Recognition of a helix-turn-helix regulator by an antibody Fv

A surface that mixes charges, greasy side chains and exposed backbone asks a binder to satisfy different chemistries within a small space. Such was the site on this target, a helix-turn-helix transcriptional regulator from Alphaproteobacteria.

Target sequence: MSELERSQQPESGPARNEGDVTLSPRQTECLFWVQEGKSSRDIGVILGVSHRIVERHVFRACQKLGVKTRLQAVIRARTLGIISDPPRSDRRPRYT

Starting Fv: VH: EVQLQESGPSLVKPSQTLSLTCSVTGDSINDESESWIRKFPGNKLEYMGYINFDGSTSYHPSLKSRISITRDTSKNQHYLQLSSVTTEDTATYYCANFLLDYWGEGTLVTVSA VL: DIVLTQSPATLSVTPGDSVSLSCRASQSIGYRLHWYQQKSHESPRLLIKYPQMSQSGIPSRFSGSGSGTDFTLSINSVETEDFGMYFCQQNYLTPTTFGGGTKLEIK

Predicted structure:
Amino acid sequence: MSELERSQQPESGPARNEGDVTLSPRQTECLFWVQEGKSSRDIGVILGVSHRIVERHVFRACQKLGVKTRLQAVIRARTLGIISDPPRSDRRPRYT
Amino acid sequence: EVQLQESGPSLVKPSQTLSLTCSVTGDSINDESESWIRKFPGNKLEYMGYINFDGSTSYHPSLKSRISITRDTSKNQHYLQLSSVTTEDTATYYCANFLLDYWGEGTLVTVSA
Amino acid sequence: DIVLTQSPATLSVTPGDSVSLSCRASQSIGYRLHWYQQKSHESPRLLIKYPQMSQSGIPSRFSGSGSGTDFTLSINSVETEDFGMYFCQQNYLTPTTFGGGTKLEIK
């Protein structure tokens, strides 16, 4: 795991830290692709929806997670176990 | 929940145009892309094509000269037209969303003289 | 077009057996491989996407693995309700394609 997962520092302010957040399947899938470095337009192509819909999903995910940015949302979602690394048949590949 | 339902004739004669409607209900905002798939006798699936949320289309190369997918966002419906059908077009036809995680019930279309 | 080759074509088993279904892609598709179940007179049902991401309501006896060109759907302790067709599907390149299917049937 990278040091980035620990950078959910107070930039998001004193939001609730309660861990009972539930994201919709589409909100979760959008954050998965944000984690993969895709823009909202790229994600729209992948999911077959307009980028406006993607931005709405990411915005609502940020609200549910109590953060302001998509990077913070990804970090928070990973911390809560809502999203994880892409699956692999063997562990740590060559993504160095 | 999003639901999809195909409708149209179950019997079509050779050389005619097969026309099917997909009606979408539930939390249905027409900002999504929609697909048509068919399953032949013998359990072979063929992805026929899709209509993008912006109205553009993409079709399987083998069908490109005969297929048309259109939509009416005010009715929340998508349409498949397949022209010049033969008995080889006999299949169960499904509509689905682009990601193929929501499927209609399917409708069997038989092409027979 | 990306060809997905599923094997075996038919798998005859007794309930309680554990099985693995193979899907091989004609070129690397990363992890954009998805598994569907289709029982008689039903529509396809998405089981697992991105090889390992099980969908809501899918029994834990179903699991997926693989990346690149070789993918496996595993069913631990097959139940009578599991008999039917299984298809793999890729959405890495247009057009989307399906494998030829594996029929899981009772021995």
């Amino acid at each position: 795991m990278s040091e980035l997962e620990r950078s959910q520092q107070p930039e998001s302010g004193p939001a609730r830290n309660e861990g009972d957040v539930t994201l919709s399947p589409r909100q979760t899938e959008c954050l998965f692709w944000v984690q993969e470095g895709k823009s909202s337009r790229d994600i729209g192509v992948i999911l077959g929806v307009s980028h406006r819909i993607v931005e709405r999903h990411v915005f609502r995910a940020c609200q549910k997670l109590g953060v302001k940015t998509r990077l913070q949302a990804v970090i928070r979602a990973r911390t809560l176990g809502i999203i994880s690394d892409p699956p692999r048949s063997d562990r740590r590949p060559r993504y160095t | 929940e999003v639901q999809l339902q195909e409708s149209g004739p179950s019997l079509v004669k050779p050389s005619q145009t097969l026309s099917l409607t997909c009606s979408v209900t539930g939390d249905s905002i027409n900002d999504e892309s929609e697909s048509w798939i068919r399953k032949f006798p013998g359990n072979k699936l063929e992805y026929m094509g899709y209509i993008n949320f912006d109205g553009s289309t993409s079709y399987h190369p083998s069908l490109k000269s005969r297929i048309s997918i259109t939509r009416d966002t005010s009715k929340n419906q998508h349409y498949l037209q397949l022209s010049s059908v033969t008995t080889e077009d006999t299949a169960t036809y499904y509509c689905a969303n682009f990601l193929l995680d929501y499927w209609g019930e399917g409708t069997l279309v038989t092409v027979s003289a | 077009d990306i060809v997905l080759t599923q094997s075996p074509a038919t798998l005859s088993v007794t309930p309680g057996d554990s099985v693995s279904l193979s899907c091989r892609a004609s070129q690397s598709i990363g992890y954009r491989l998805h598994w569907y179940q289709q029982k008689s007179h039903e529509s396809p049902r998405l089981l697992i996407k991105y090889p390992q991401m099980s969908q809501s309501g899918i029994p834990s006896r179903f699991s997926g693995s693989g990346s690149g060109t070789d993918f496996t759907l595993s069913i631990n302790s097959v139940e009578t309700e599991d008999f039917g067709m299984y298809f793999c599907q890729q959405n890495y390149l247009t057009p989307t394609t399906f494998g030829g299917g594996t029929k899981l049937e009772i021995k």

Numbering is sequential along each chain; binder residues carry VH or VL, and all others belong to the target. One target helix presented Arg26, Glu29, Phe32 and Trp33, while another ended at Leu47 and led into a loop of Gly48, Val49 and Ser50. Initially, VH lay against this loop and Arg26, and VL faced Glu29 and the aromatic pair. Nothing here was measured: every structure and outcome was computed.

1. VH D101K ranked worse than the starting design. In CDR-H3, Asp101 had formed a salt bridge with Arg26. The variant could not be placed reliably, but reversing the charge presumably exchanged attraction for repulsion.

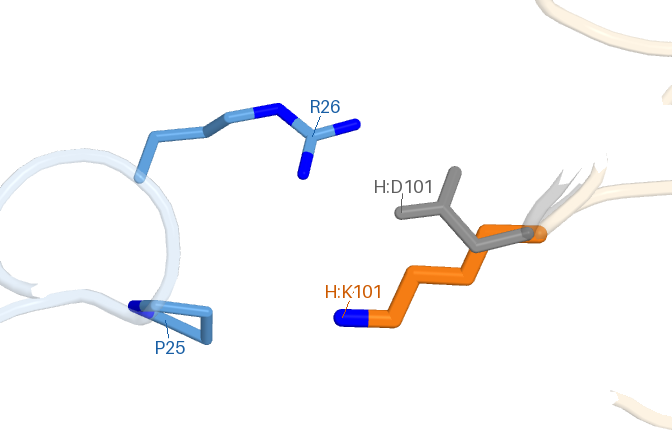
VH D101K laid onto the earlier pose near Pro25 and Arg26, with the old side chain gray, the new one orange and target residues blue. In every panel, a dashed line is a polar contact in that particular model; the description keeps to bonds found in a majority of the models.

2. VL Y31R was predicted to bind more weakly. This CDR-L1 tyrosine had rested against Phe32 and Trp33, and its replacement left the binding geometry uncertain. A flexible, charged chain was probably a poor substitute for a ring on that aromatic surface.

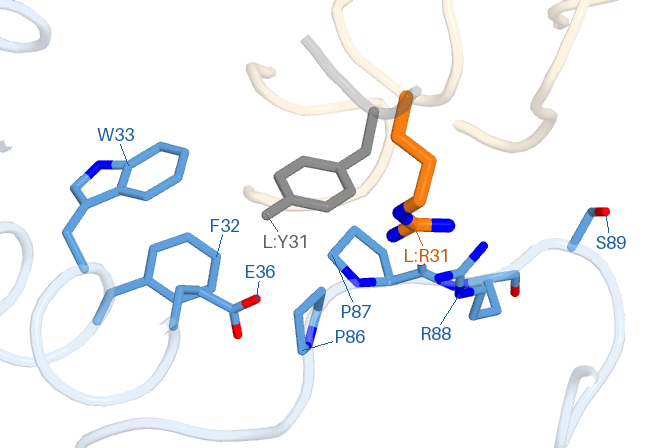
VL Y31R laid onto the earlier pose near Phe32, Trp33 and Glu36.

3. VH D31E and VL G30E together came out ahead in the prediction, and the pair entered the running best. In CDR-H1, the longer acid retained its predecessor's contact with Ile53. VL Glu30 grazed Arg92, whereas glycine had lacked a steady partner. These modest changes did not show which replacement mattered.

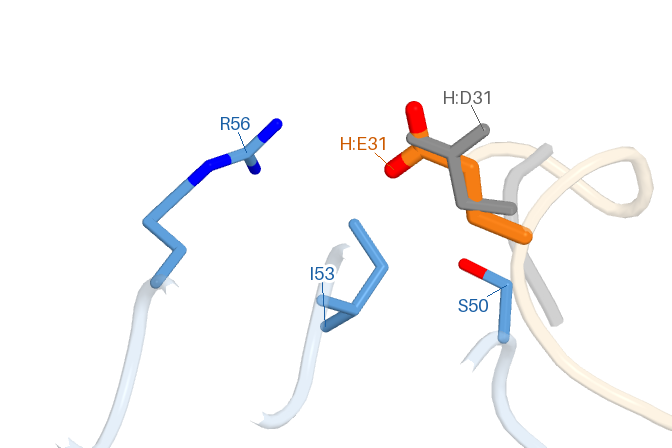
VH D31E with Ser50, Ile53 and Arg56.

4. With VH F53H and VL Q52R, predicted binding was weaker. In CDR-H2, phenylalanine had covered Gly48, Val49 and Ser50; histidine hydrogen-bonded to the backbone of the latter two but lost Gly48. In CDR-L2, glutamine had leaned on Pro87, while arginine only brushed it and Asp85. Reduced packing may have outweighed the new bonds, though neither replacement could be blamed alone.

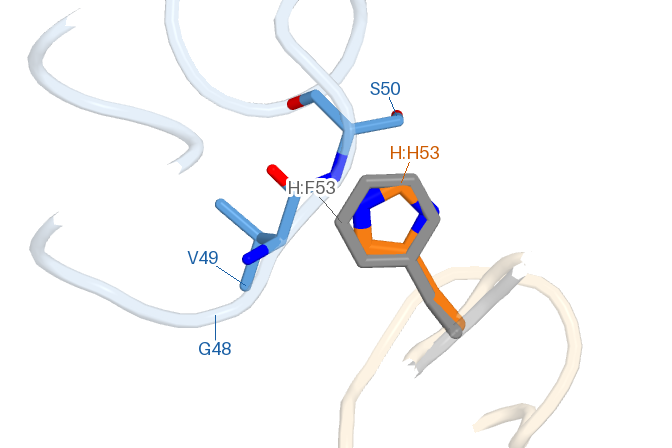
VH F53H with Gly48, Val49 and Ser50.

5. VL K49A was expected to hurt. This framework lysine had made a salt bridge with Glu29, despite lying near the like-charged Arg26. No dependable pose emerged with alanine, suggesting that the ion pair was worth more than relief from that repulsion.

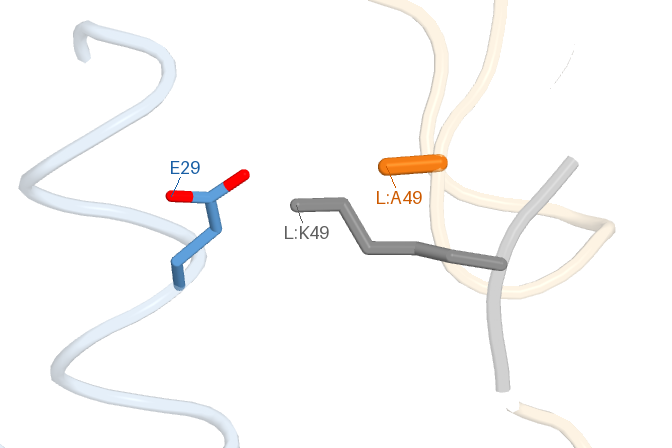
VL K49A with Glu29.

6. VH F98L ranked far worse. The CDR-H3 ring had lain across Leu47 and Gly48, and with leucine the complex could not be modelled with confidence. Hydrophobicity alone seemed insufficient; a flat face may have suited the backbone exposed at glycine.

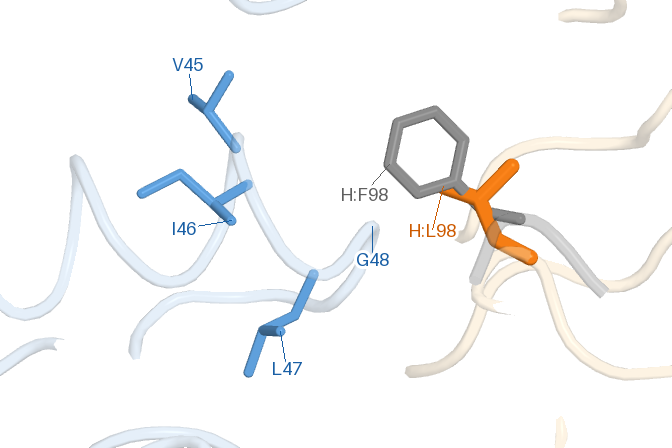
VH F98L with Ile46, Leu47 and Gly48.

7. VL E30P left the prediction essentially unchanged and was not retained. The faint contact with Arg92 disappeared, while VH Leu99 reached Arg26 and VL Tyr31 gained packing and a hydrogen bond with Glu36. Either these changes offset one another or the glutamate contributed little.

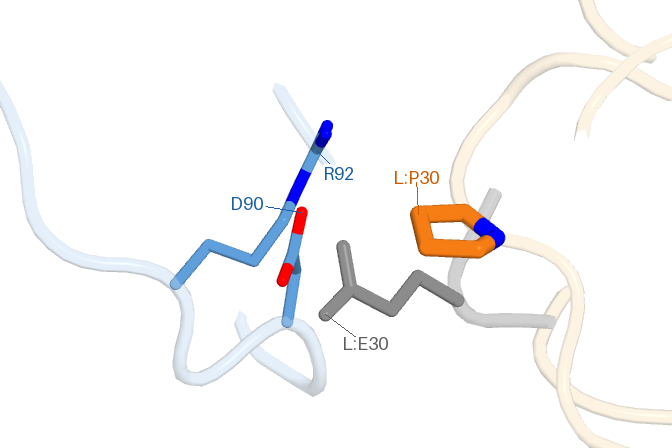
VL E30P with Asp90 and Arg92.

8. VL Y31Q came out far behind in the prediction. In the running best, tyrosine touched Pro86 and Pro87 as well as Phe32 and Trp33. Glutamine gave no trustworthy pose; although neutral, its amide probably could not replace a ring among these largely nonpolar partners.

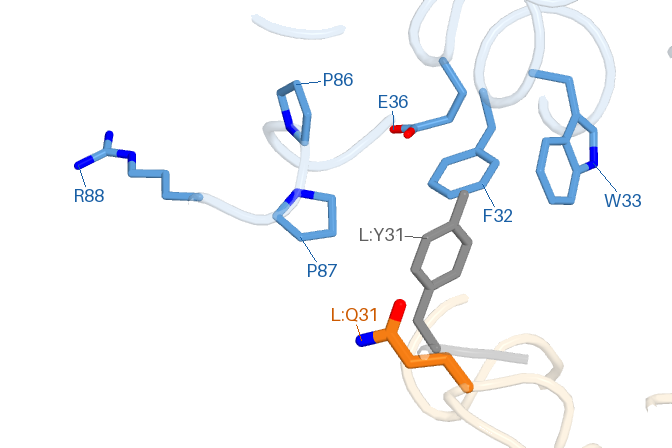
VL Y31Q with Phe32, Trp33, Pro86 and Pro87.

9. VH L99F was predicted to bind more weakly. Leucine at this CDR-H3 position had nestled against Leu47. The variant's placement was unresolved, so crowding by the larger ring remained only a plausible explanation.

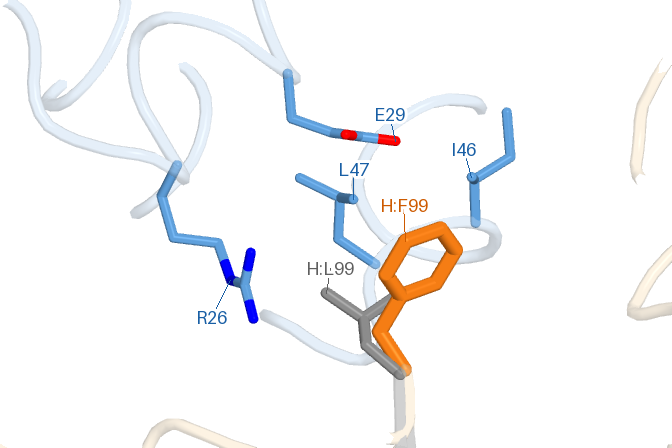
VH L99F with Arg26, Glu29 and Leu47.

10. For VL Y31D, predicted binding was much weaker. Tyrosine's contacts with the aromatic pair and the prolines were again at stake, and no reliable structure resulted. A short carboxylate would cover little of this patch and be costly to withdraw from water.

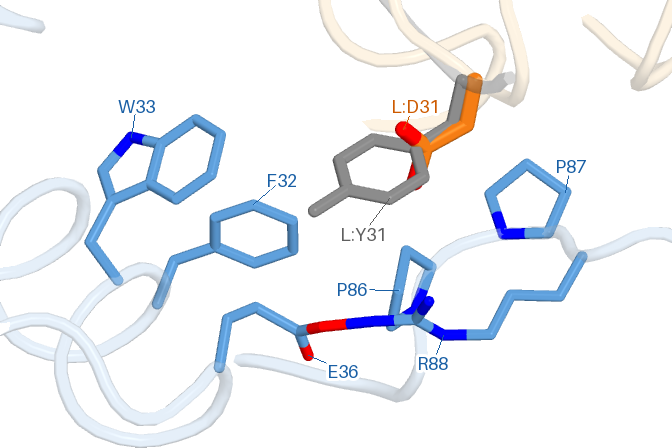
VL Y31D laid onto the earlier pose near Phe32, Trp33, Pro86 and Pro87.

11. VL Y31F ranked far better and became the running best. Phenylalanine kept the contacts with Phe32, Trp33, Pro86 and Pro87 and added Glu36, while VH Leu99 came against Arg26. Similar additions had brought no benefit in variant 7. More likely, the site favored a ring without a hydroxyl to desolvate, consistent with the poorer results for arginine, glutamine and aspartate.

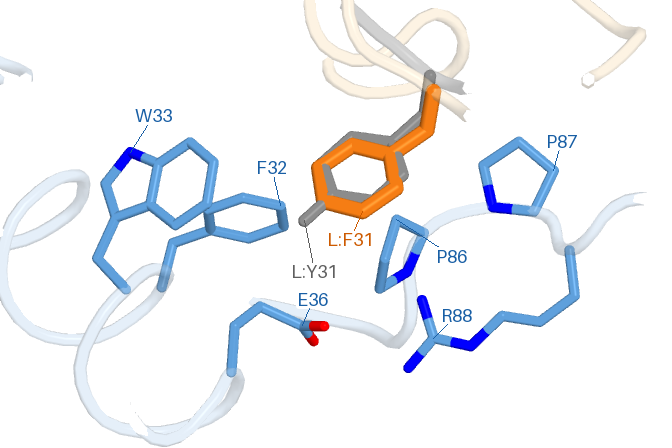
VL Y31F with Phe32, Trp33, Glu36, Pro86 and Pro87.

12. Combining VH L99F with VH D101S was expected to hurt greatly. Phenylalanine added Glu29 to leucine's partners, Arg26 and Leu47, but serine found no steady contact where aspartate had paired with Arg26, and the Fv shifted. Both the added bulk and the lost salt bridge could have contributed.

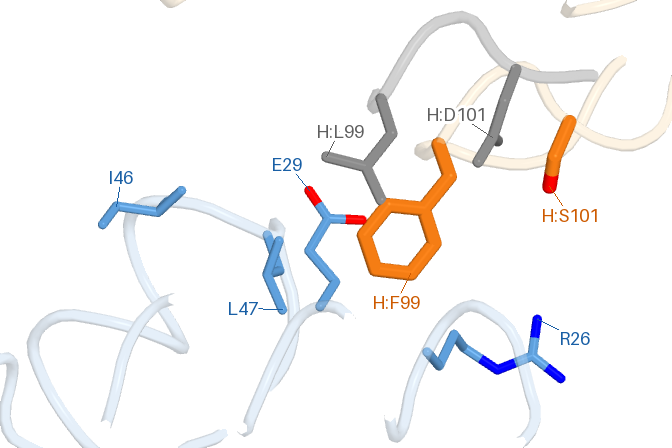
VH L99F and VH D101S with Arg26, Glu29 and Leu47.

13. VL Q52Y came out behind in the prediction. Tyrosine met Pro87 just as glutamine had, so the contacts did not explain the loss. Rings often stack favorably on proline, but no benefit appeared here.

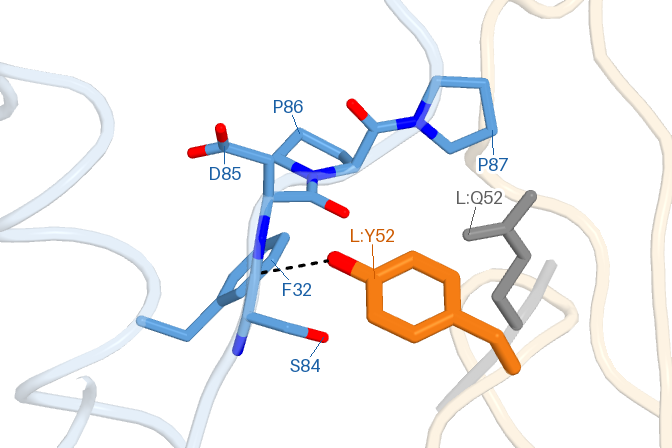
VL Q52Y with Asp85, Pro86 and Pro87.

14. VH F98H ranked worse. Histidine preserved the contacts with Leu47 and Gly48, but its smaller, more polar ring probably covered them less effectively. Elsewhere, VL Arg32 came close to Lys38, a potentially repulsive encounter.

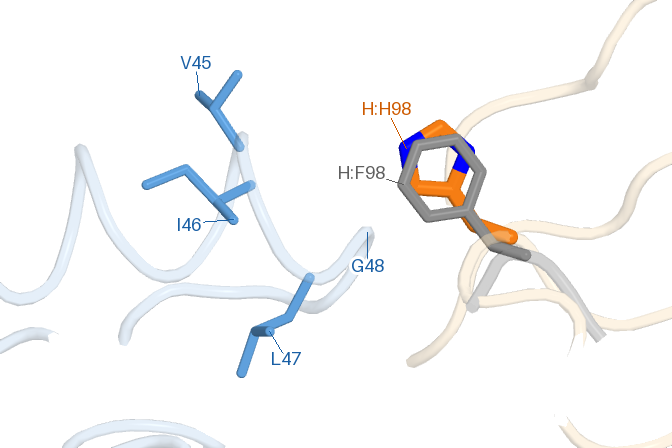
VH F98H with Ile46, Leu47 and Gly48.

15. VL K49H was predicted to bind much more weakly. Histidine touched Glu29 without reproducing lysine's salt bridge; the pose moved, and VL Tyr50 lost its hydrogen bond and packing with Glu29. Together with the alanine result, this suggested that a long, positive side chain anchored the region.

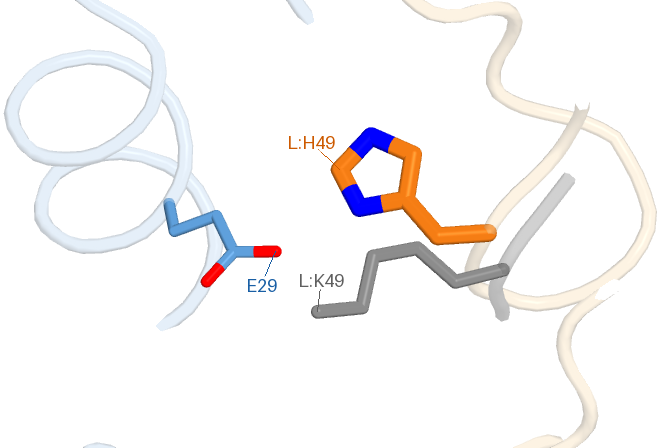
VL K49H with Glu29.

16. Predicted binding was weaker with VH F98L and VL R32M together. Leucine only skimmed Ile46, Leu47 and Gly48, having replaced a ring seated on the last two, while methionine maintained arginine's contact with Trp33. VH Glu32 gained a salt bridge with Arg26. The loss was milder than in variant 6, but the running best had since changed, so methionine could not be credited.

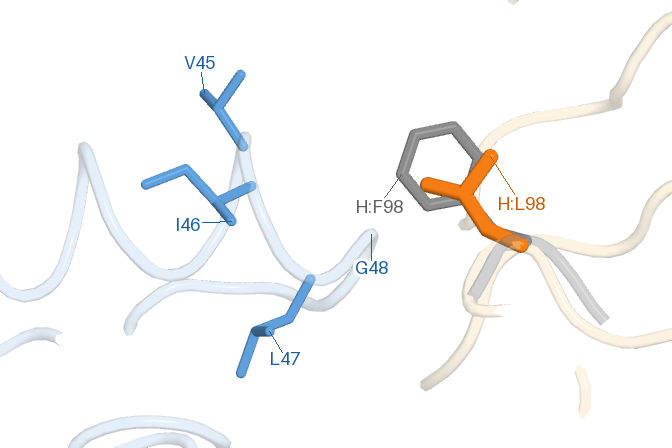
VH F98L with Ile46, Leu47 and Gly48.

17. VH L99S was predicted to bind more tightly and was retained. Serine traded leucine's packing against Arg26 and Leu47 for a hydrogen bond to the Leu47 backbone, and VH Glu32 formed a salt bridge with Arg26. That bridge had also appeared in variant 16, so it did not guarantee a gain. Given the results with phenylalanine, a small polar side chain seemed to suit this position better than bulk.

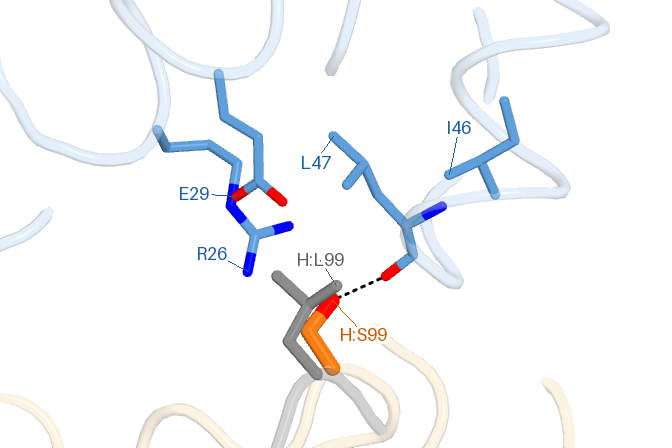
VH L99S with Arg26, Glu29 and Leu47.

Variant 17 was the best overall, carrying VH D31E and L99S with VL G30E and Y31F. It ranked far better than the start, and its interface was modelled with confidence.

Final Fv: VH: EVQLQESGPSLVKPSQTLSLTCSVTGDSINEESESWIRKFPGNKLEYMGYINFDGSTSYHPSLKSRISITRDTSKNQHYLQLSSVTTEDTATYYCANFSLDYWGEGTLVTVSA VL: DIVLTQSPATLSVTPGDSVSLSCRASQSIEFRLHWYQQKSHESPRLLIKYPQMSQSGIPSRFSGSGSGTDFTLSINSVETEDFGMYFCQQNYLTPTTFGGGTKLEIK

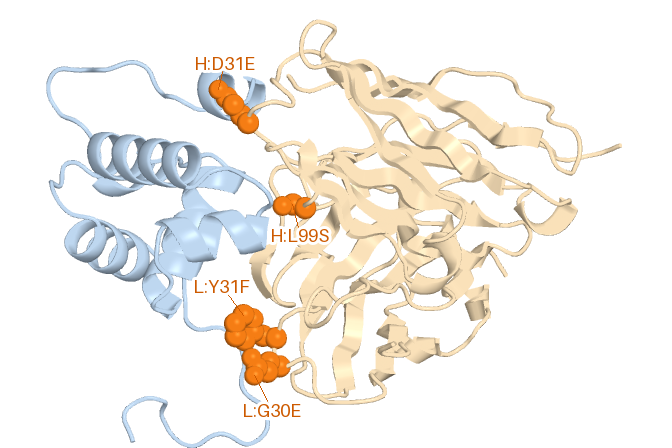
The final complex, with the target pale blue, the binder pale orange and side chains that differ from the start as orange spheres.

The predictions favored a distinct chemistry for each part of the site. The patch of Phe32, Trp33, Pro86 and Pro87 called for a nonpolar ring at VL 31, with phenylalanine preferred to tyrosine. Leu47 and Gly48 were best served by phenylalanine at VH 98, beside a small hydrogen-bonding serine at VH 99. Arg26 called for acid, supplied by VH Asp101 and joined by VH Glu32, and Glu29 called for lysine at VL 49.

Around these positions, VH Phe53 covered the Gly48 to Ser50 loop, VH Ser33 hydrogen-bonded to the Gly48 backbone, and VL Tyr50 hydrogen-bonded to Glu29 and Trp33, although none was varied alone. The predictions argued against charged or amide side chains at VL 31, leucine or histidine at VH 98, added bulk at VH 99 or VL 52, and any replacement that gave up the salt bridges of VH Asp101 or VL Lys49.